The target is a bacterial ChrR-like cupin domain-containing protein.

Target sequence: MTEEMNLEGVISINWQDVEAEEAAPGITQRVLWQGDNDKRVVVFEFKPGSVYPGLDVHEPGPEQVFVISGVFNDGRNDYKAGNFIHHPVGTSHIPQSKTGCVLLVIFPEG

Starting antibody Fv, numbered sequentially along each chain: VH: QVQLQQSGPRLVRPSQTLSLTCAISGDSVSKKKLFWNWIRQSPSRGLEWLGYTSYEFRWRNDYAVSVKSRITVNPDTSRNQFTLQLNSVTPEDTALYYCARGNIYIPLDYWGQGTLVTVSS VL: QSALTQPASVSGSPGQSITISCTGTSSDVIRIGFVSWYQQHPDKAPKVLLYYVNKRPSGVSSRFSGSKSGNTASLTISGLQAEDQADYHCSSLIRFRHVVFGGGTKLTVL

The two are predicted to dock like this:
């Protein structure tokens, strides 16, 4: 006897096929997946020169970022494509990009 | 045209809960990318933002640190309104209270008419 | 004790230009690039004049203009008119959608 694969509930989506919606001036979002308790996986796109309007505080949980393309700046440090960043709960930054960037952002605990 | 109409009691005794309602016409409390705020104004502290409720993927609330432990802002989709509840009031909570809408560009673009609330024995 | 400092009062004569300043106490908490200005006549609710320093909503006169330099945003009213006599409030953001106000400025038109 062989075990059968179980793919029930598996979703697949290309982020480029998801309609963007404006989250802030010059910053758009695409929700790829939404789970219980506000858990989410989101693609954020920053136009060149975009700055998040205010301090972004990571609450109630941590925030994880993967830079898909371009350069992400947290208000102090630059991160190039391929960088992964784990933001512990309670940390804060001012997300921005001089040249533009695309980020995969994961809210694993909401 | 968006209009915000406030209602609620004008006198509240110390230690009680202040409750105000803001009714919305020309818009929907559940519309995405909108923020439904409460602000108050007093001679001693000027304008003071208190908090909001907003719908995105779910209802979210955020509050000023100064009142965070005592405040609740709730939407009411069936009546197309939102409410302020401020617990354990003191005379320092005496102020003219406003509700206001915001969007992702303009923080407070439409305001209610104001409700003067006095906290006194 | 406001994080945004405004002069308590300013005055001018009809036809003059006047300027009201709004100075932040910390650039890490208050982003001067997100300053909004509100006009408030006696016994009336505030009305937005400018957002993002210098953007005018539809219906606001071009006599109202904004600028920034360093940690100070400025509202300029040109061609001063009697109906400009009012209180003027600046505001900015400390977190996403968390609004902080200046102390307000009373404009007297002489």
């Amino acid at each position: 006897m062989t075990e059968e694969m179980n793919l029930e509930g598996v979703i697949s989506i290309n982020w480029q096929d998801v309609e963007a919606e404006e989250a802030a001036p010059g910053i758009t979002q695409r929700v790829l997946w939404q789970g219980d308790n506000d858990k989410r996986v989101v693609v954020f796109e920053f136009k060149p020169g975009s700055v998040y309007p205010g301090l972004d505080v990571h609450e109630p949980g941590p925030e994880q970022v993967f830079v898909i393309s371009g350069v992400f700046n947290d208000g102090r440090n630059d991160y190039k494509a391929g960088n992964f960043i784990h933001h512990p709960v309670g940390t804060s930054h001012i997300p921005q990009s001089k040249t533009g960037c695309v980020l995969l952002v994961i809210f694993p605990e909401g | 045209q968006v209009q915000l109409q406030q209602s609620g009691p004008r006198l509240v005794r110390p230690s009680q809960t202040l409750s105000l309602t803001c009714a919305i016409s020309g818009d929907s409390v559940s519309k995405k990318k909108l923020f439904w705020n409460w602000i108050r104004q007093s001679p001693s502290r000027g304008l003071e933002w208190l908090g909001y409720t907003s719908y995105e993927f779910r209802w979210r609330n955020d509050y000023a640190v100064s009142v965070k432990s005592r405040i609740t802002v709730n939407p009411d989709t069936s009546r197309n309104q939102f409410t302020l509840q401020l617990n354990s009031v003191t005379p320092e909570d005496t102020a003219l209270y406003y509700c206001a809408r915001g969007n992702i560009y303009i923080p407070l673009d439409y305001w209610g008419q104001g409700t003067l609330v006095t906290v006194s024995s | 004790q406001s994080a945004l400092t405004q002069p308590a009062s300013v005055s001018g004569s009809p036809g003059q230009s006047i300027t009201i300043s709004c100075t932040g106490t910390s650039s890490d908490v208050i982003r001067i690039g997100f300053v909004s200005w509100y006009q408030q006549h006696p016994d009336k609710a505030p009305k937005v004049l400018l957002y993002y320093v210098n953007k005018r909503p539809s219906g606001v006169s071009s006599r109202f203009s904004g600028s920034k330099s360093g940690n100070t945003a400025s509202l300029t009213i040109s061609g001063l008119q009697a109906e400009d006599q009012a209180d003027y409030h600046c505001s900015s953001l400390i977190r996403f959608r968390h609004v902080v106000f200046g102390g307000g400025t009373k404009l007297t038109v002489l």

All structures and binding changes here are predictions, not measurements.

Problem: Could you tell me whether VL Y52->R with VL L93->F improves affinity? The old residues rest on target P25 and P53, respectively.

Solution: No, predicted affinity drops sharply, so the starting design remains the reference, our best so far. No reliable pose emerges, but arginine may suit proline less than a flat ring does.

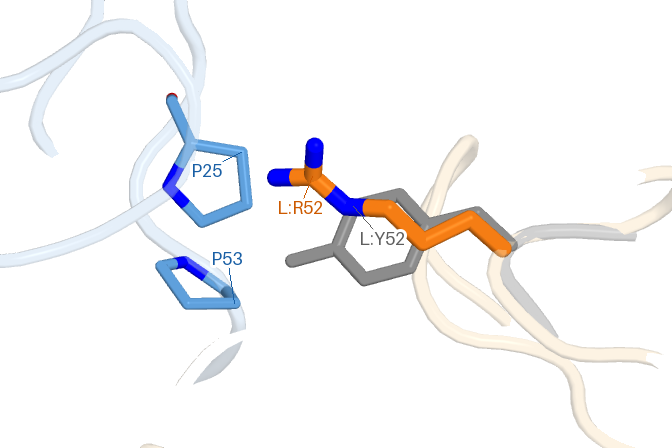
VL Y52->R overlaid on the earlier pose near target P25 and P53, with the old side chain gray, the new orange and the target blue. The close-ups each come from a single predicted structure, whose polar contacts are dashed; only those that persist from model to model count as bonds in the text.

Problem: Would VH K33->Y with VL R31->N strengthen the grip? The lysine lies against target E21 and E22, the arginine against target I94.

Solution: Yes, modelled binding strengthens, and both swaps enter the reference. The tyrosine hydrogen-bonds to target E21 and Q29 and packs against E21 and A23, while the asparagine makes no lasting contact. Target E21 also gains a salt bridge to VH K32 and loses its like-charge encounter with VH E56. This network plausibly helps, though neither swap is tested alone.

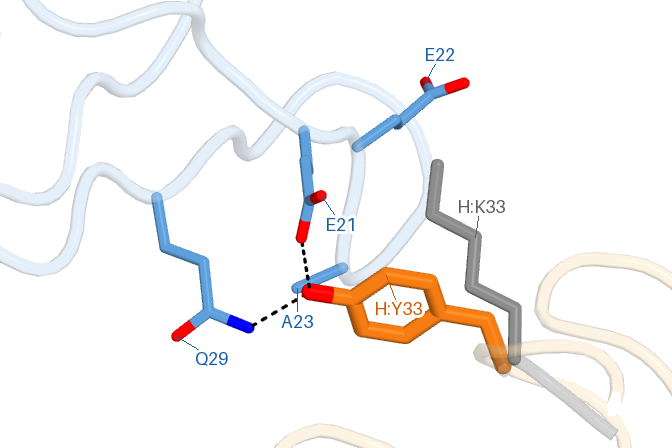
VH K33->Y near target E21, E22, A23 and Q29.

Problem: VH Y105 hydrogen-bonds to target E22 and touches P25; VL R95 touches target V57 and salt-bridges E59. Do VH Y105->K and VL R95->W weaken binding, as my colleague thinks?

Solution: Yes, predicted binding is far poorer. The pose is uncertain, but losing both polar links may hurt.

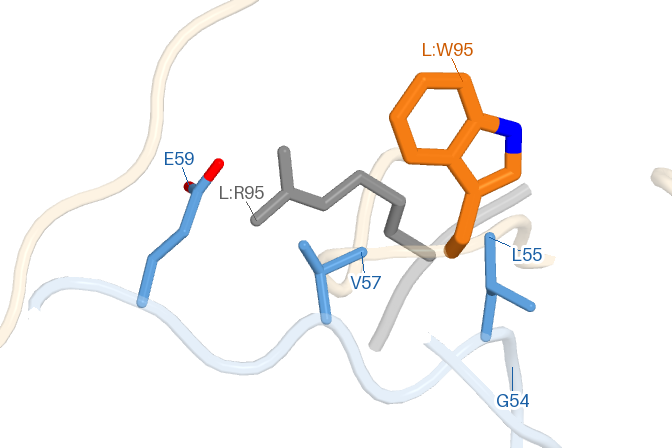
VL R95->W on the earlier pose, near target V57 and E59.

Problem: Does affinity improve with VH Y33->I and VH I104->T? The tyrosine bonds to target E21 and Q29, and the isoleucine covers target E22, A23 and A24.

Solution: No, computed affinity plunges, with no convincing pose. Isoleucine cannot replace those hydrogen bonds, and polar threonine probably covers the alanines less well.

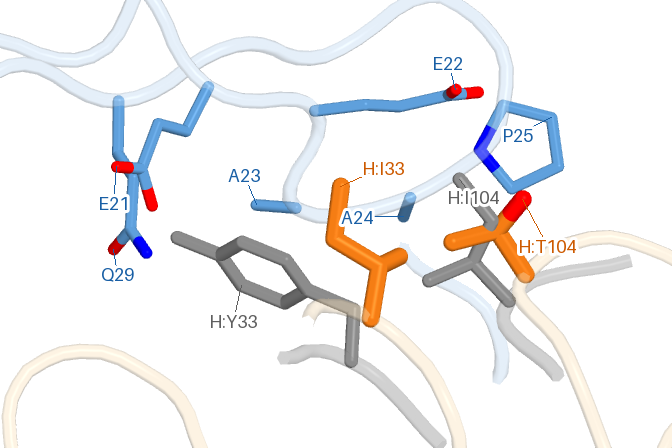
VH Y33->I and VH I104->T near target E21 through P25 and Q29.

Problem: Would VH R58->F with VH I104->M tighten the grip? The arginine salt-bridges target D38; the isoleucine lies along target E22 through A24.

Solution: No, the predicted grip weakens greatly. The new contacts are unclear, though losing the charge pair is a plausible cost.

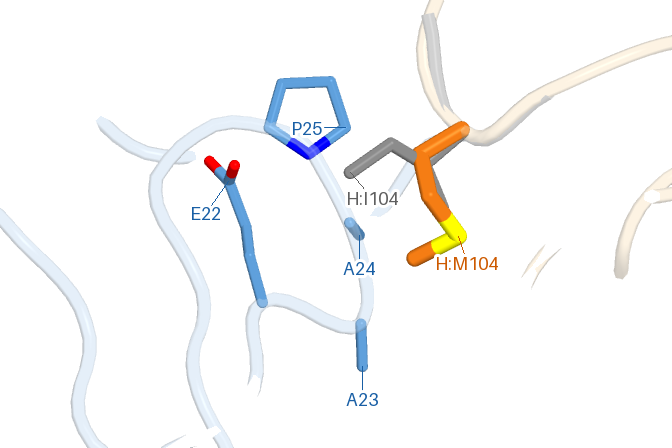
VH I104->M on the earlier pose, near target E22 through P25.

Problem: VH R58->E and VL R95->N replace the salt-bridge partners of target D38 and E59. Is binding poorer, as my colleague suspects?

Solution: Yes, far poorer in the prediction, which settles on no pose. Glutamate may repel target D38, and asparagine offers E59 no countercharge.

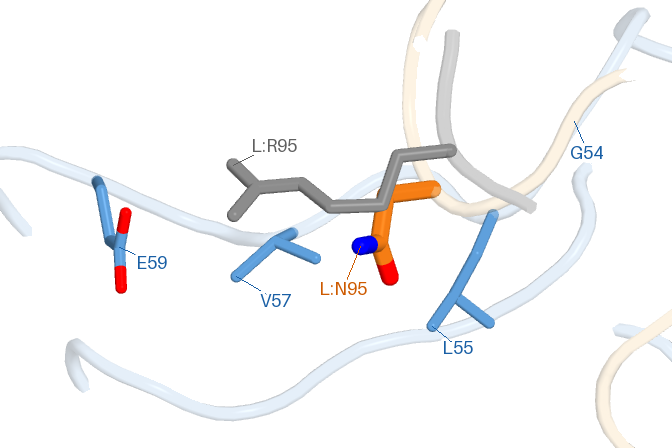
VL R95->N on the earlier pose, near target V57 and E59.

Problem: Can you tell whether VH F57->I with VL D28->S improves affinity? The phenylalanine touches target V31; the aspartate has no regular target partner.

Solution: No, expected affinity falls steeply. There is no dependable pose, and the modest old contacts do not explain the loss.

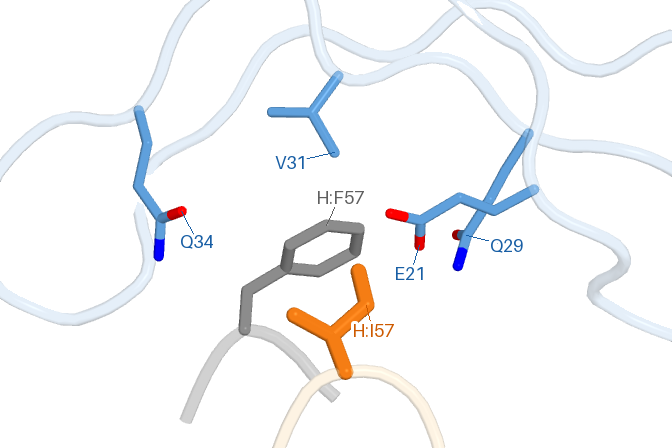
VH F57->I near target V31 and Q34.

Problem: Would VL I94->A with VL R95->Y strengthen binding? The isoleucine grazes target L55, while the arginine meets target V57 and E59.

Solution: No, modelled binding is much weaker and the placement unresolved. Changing both neighbours may disturb how this CDR-L3 loop fits.

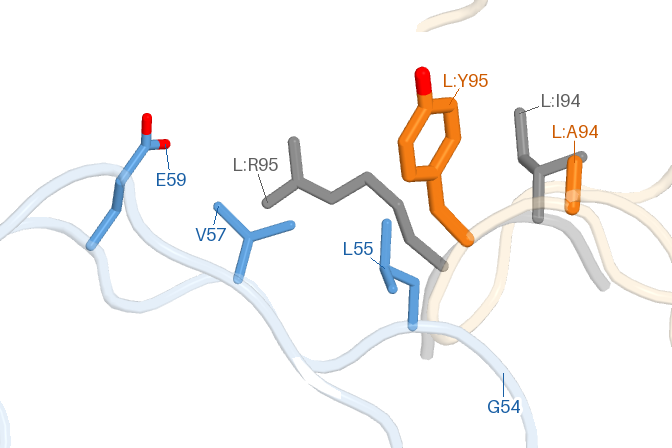
VL I94->A and VL R95->Y near target L55, V57 and E59.

Problem: VH R60 salt-bridges target D38, close to positive R40. VL F96 packs against target Y52 and P53 and bonds backbone to backbone with L55. Do VH R60->Y and VL F96->V bind more poorly, as my colleague believes?

Solution: Yes, predicted binding suffers badly. No clear pose forms; the lost salt bridge and smaller packing surface could both contribute.

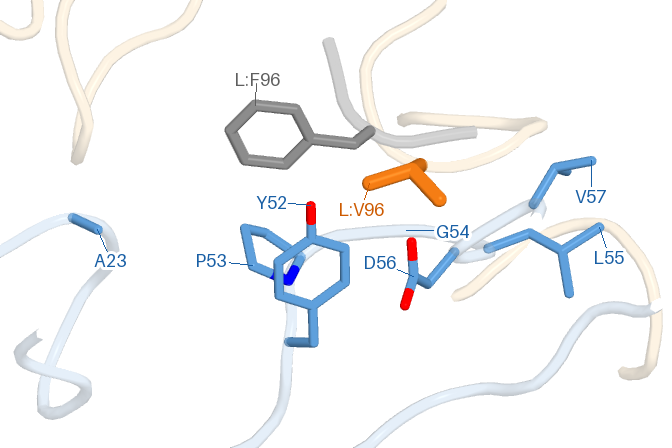
VL F96->V on the earlier pose, near target Y52, P53 and L55.

Problem: Could you say whether VL F34->W with VL L93->Y improves affinity? Both old residues touch target P53, and the phenylalanine also meets V51.

Solution: Yes, predicted affinity improves, and both swaps join the reference. Tryptophan spans target P25, Y52 and P53 and hydrogen-bonds to that Y52's backbone. The new tyrosine stays on target P53, while VL Y52 leaves target P25. Aromatic faces pack well on proline, which may explain the pair's gain.

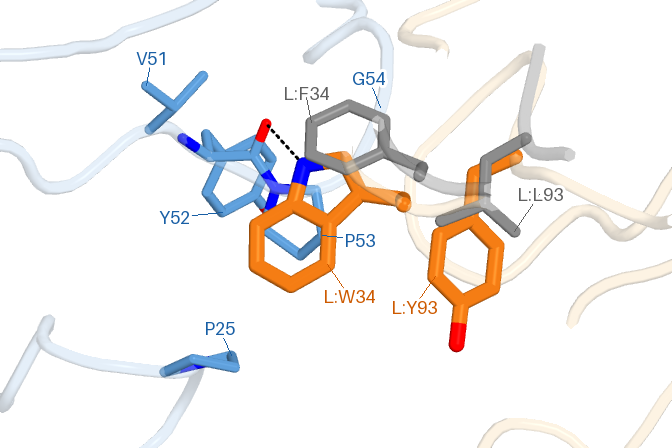
VL F34->W and VL L93->Y near target P25, V51, Y52 and P53.

Problem: Would VL Y93->I with VL F96->I firm up the grip? Both rings lie on target P53, and VL F96 also contacts target Y52 and L55.

Solution: No, the computed grip is far weaker, with no trustworthy pose. Branched isoleucines are probably poor substitutes for rings around this proline.

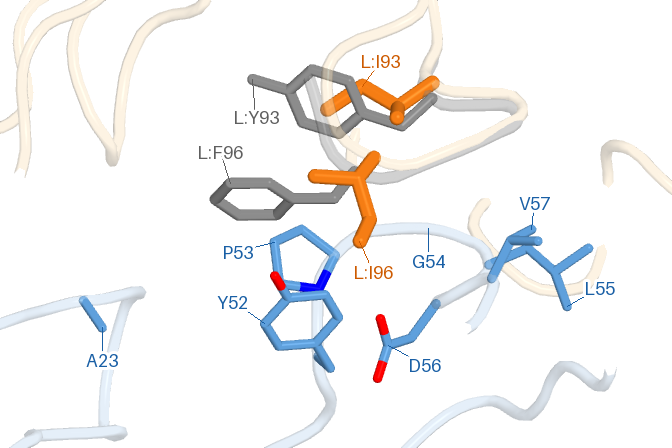
VL Y93->I and VL F96->I near target Y52, P53 and L55.

Problem: VH F57 now touches target E21 and V31, and VL R97 brushes target P53. Do VH F57->H and VL R97->G weaken binding, as my colleague thinks?

Solution: No, predicted binding is stronger, and the reference takes both swaps. Histidine packs against and hydrogen-bonds to target D38 and R40; glycine has no stable contact. VL F96 gains target A24 and shifts its backbone bond from L55 to P53. VL Y52 regains target P25, while VL R95 loses its bridge to target E59. The new polar bonds, a resettled loop or both may be responsible.

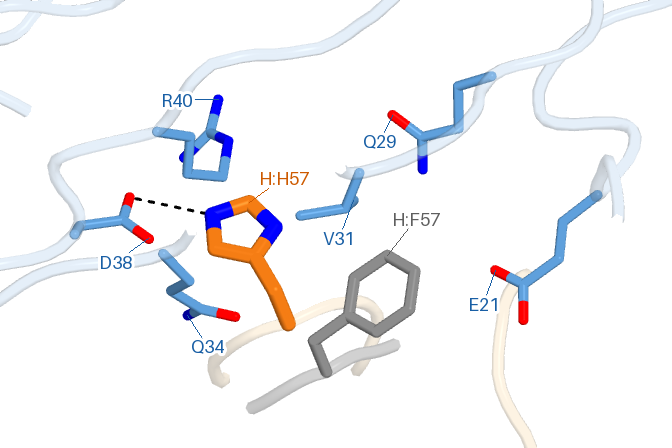
VH F57->H near target E21, V31, D38 and R40.

Problem: Does affinity improve with VH Y33->N and VH E56->R? Both old residues hydrogen-bond to target Q29, the tyrosine also to E21.

Solution: No, modelled affinity drops heavily. Asparagine and arginine bond instead to the target backbone at E22 and A23, apparently a poor trade for the side-chain network.

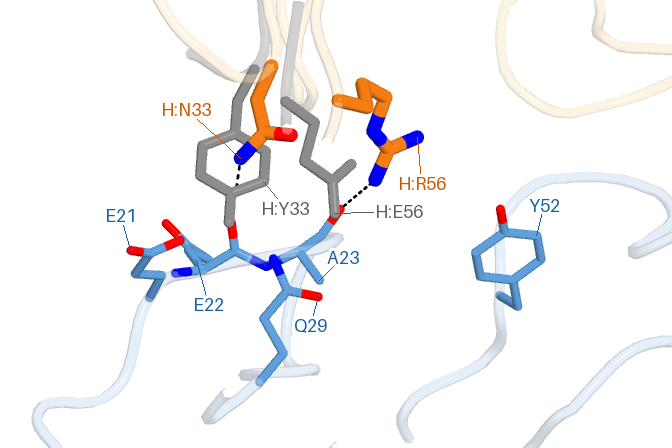
VH Y33->N and VH E56->R near target E21, E22, A23 and Q29.

Problem: Would VH E56->D with VL F96->L strengthen the grip? The glutamate bonds to target Q29; the phenylalanine sits against target A24, Y52 and P53.

Solution: No, the predicted grip weakens. Both replacements keep those partners, and leucine's backbone adds a bond to target Y52, but VH H57 stops packing against target R40. That loss or the missing ring may matter; the contacts give no firm explanation.

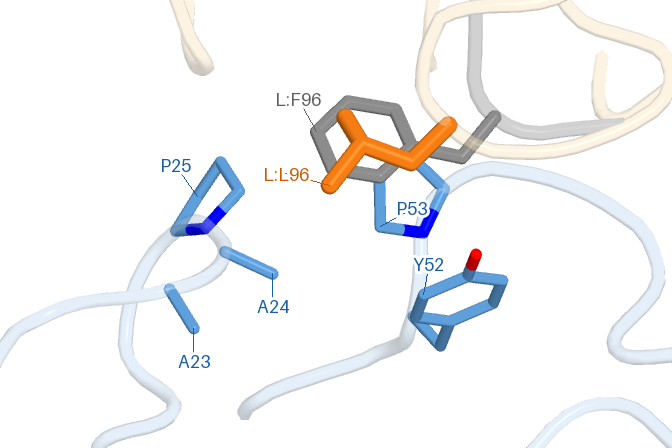
VL F96->L near target A24, Y52 and P53.

Problem: VH Y33->V and VH Y105->A replace tyrosines that together bond to target E21, Q29 and E22. Is binding poorer, as my colleague supposes?

Solution: Yes, computed binding is far poorer. Valine only skims target E22 and A23, and alanine holds nothing steadily. VH I104 picks up target P25, seemingly too little to offset the lost rings and hydroxyls.

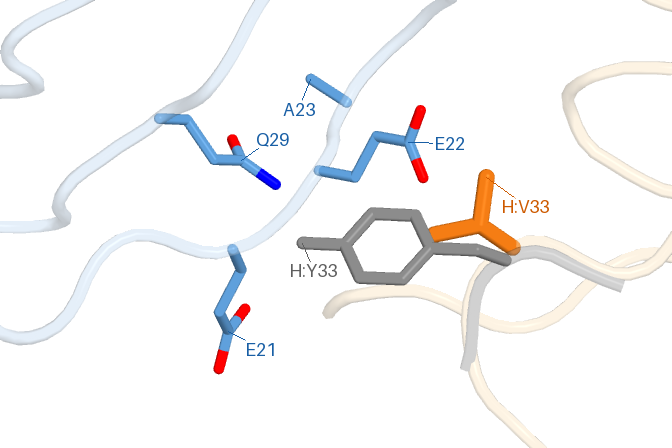
VH Y33->V near target E21, E22, A23 and Q29.

Problem: Could you tell me whether VL I94->W with VL F96->L improves affinity? Their backbones currently bond to target L55 and P53, with the phenylalanine packed against target A24, Y52 and P53.

Solution: No, predicted affinity falls sharply, leaving the pose in doubt. Leucine kept its contacts in an earlier round, so bulky tryptophan is the likelier, though unproven, cause.

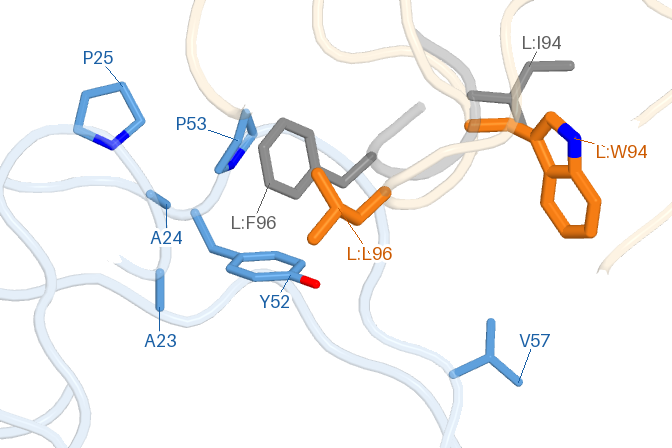
VL I94->W and VL F96->L near target A24, Y52, P53 and V57.

Problem: Would VH E56->Q with VH H57->K strengthen binding? The glutamate bonds to target Q29, the histidine to target D38 and R40.

Solution: No, modelled binding weakens greatly. Glutamine finds no steady partner, and lysine turns to salt-bridge target E21, which loses its bond to VH Y33. The new charge pair apparently cannot repay the broken hydrogen bonds.

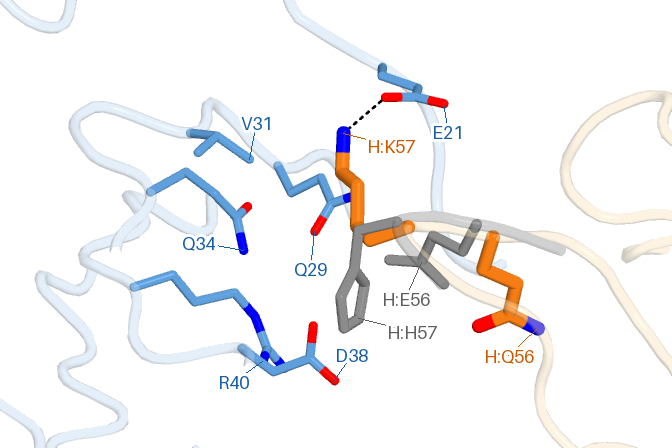
VH E56->Q and VH H57->K near target E21, Q29, D38 and R40.

The best design comes from round twelve and carries VH K33->Y, VH F57->H, VL R31->N, VL F34->W, VL L93->Y and VL R97->G. It has a confidently modelled interface and is predicted to bind far better than the start.

Final sequences: VH: QVQLQQSGPRLVRPSQTLSLTCAISGDSVSKKYLFWNWIRQSPSRGLEWLGYTSYEHRWRNDYAVSVKSRITVNPDTSRNQFTLQLNSVTPEDTALYYCARGNIYIPLDYWGQGTLVTVSS VL: QSALTQPASVSGSPGQSITISCTGTSSDVINIGWVSWYQQHPDKAPKVLLYYVNKRPSGVSSRFSGSKSGNTASLTISGLQAEDQADYHCSSYIRFGHVVFGGGTKLTVL

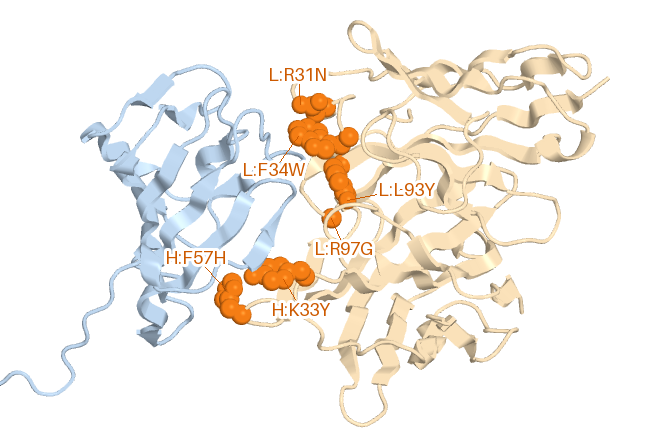
The final complex, with the target pale blue, the binder pale orange and the changed side chains as orange spheres.

Since swaps come in pairs, each position's preference is an inference. Around target E21 through P25 and Q29, the predictions favor packing combined with hydrogen bonds: tyrosines at VH 33 and VH 105, isoleucine at VH 104 and glutamate at VH 56, with VH K32 supplying a countercharge. At target D38 and R40, they favor a polar ring at VH 57 beside positive VH R58. Around target P53, they favor aromatics at VL 34, VL 93 and VL 96, with VL Y52 on target P25 and VL I94 and VL R95 along target L55 and V57.

The predictions disfavor trading these rings for small or branched side chains, adding bulk at VL 94, and replacing the interface arginines. They also discourage adding positive charge merely because the target surface is acidic, especially where it displaces existing hydrogen bonds.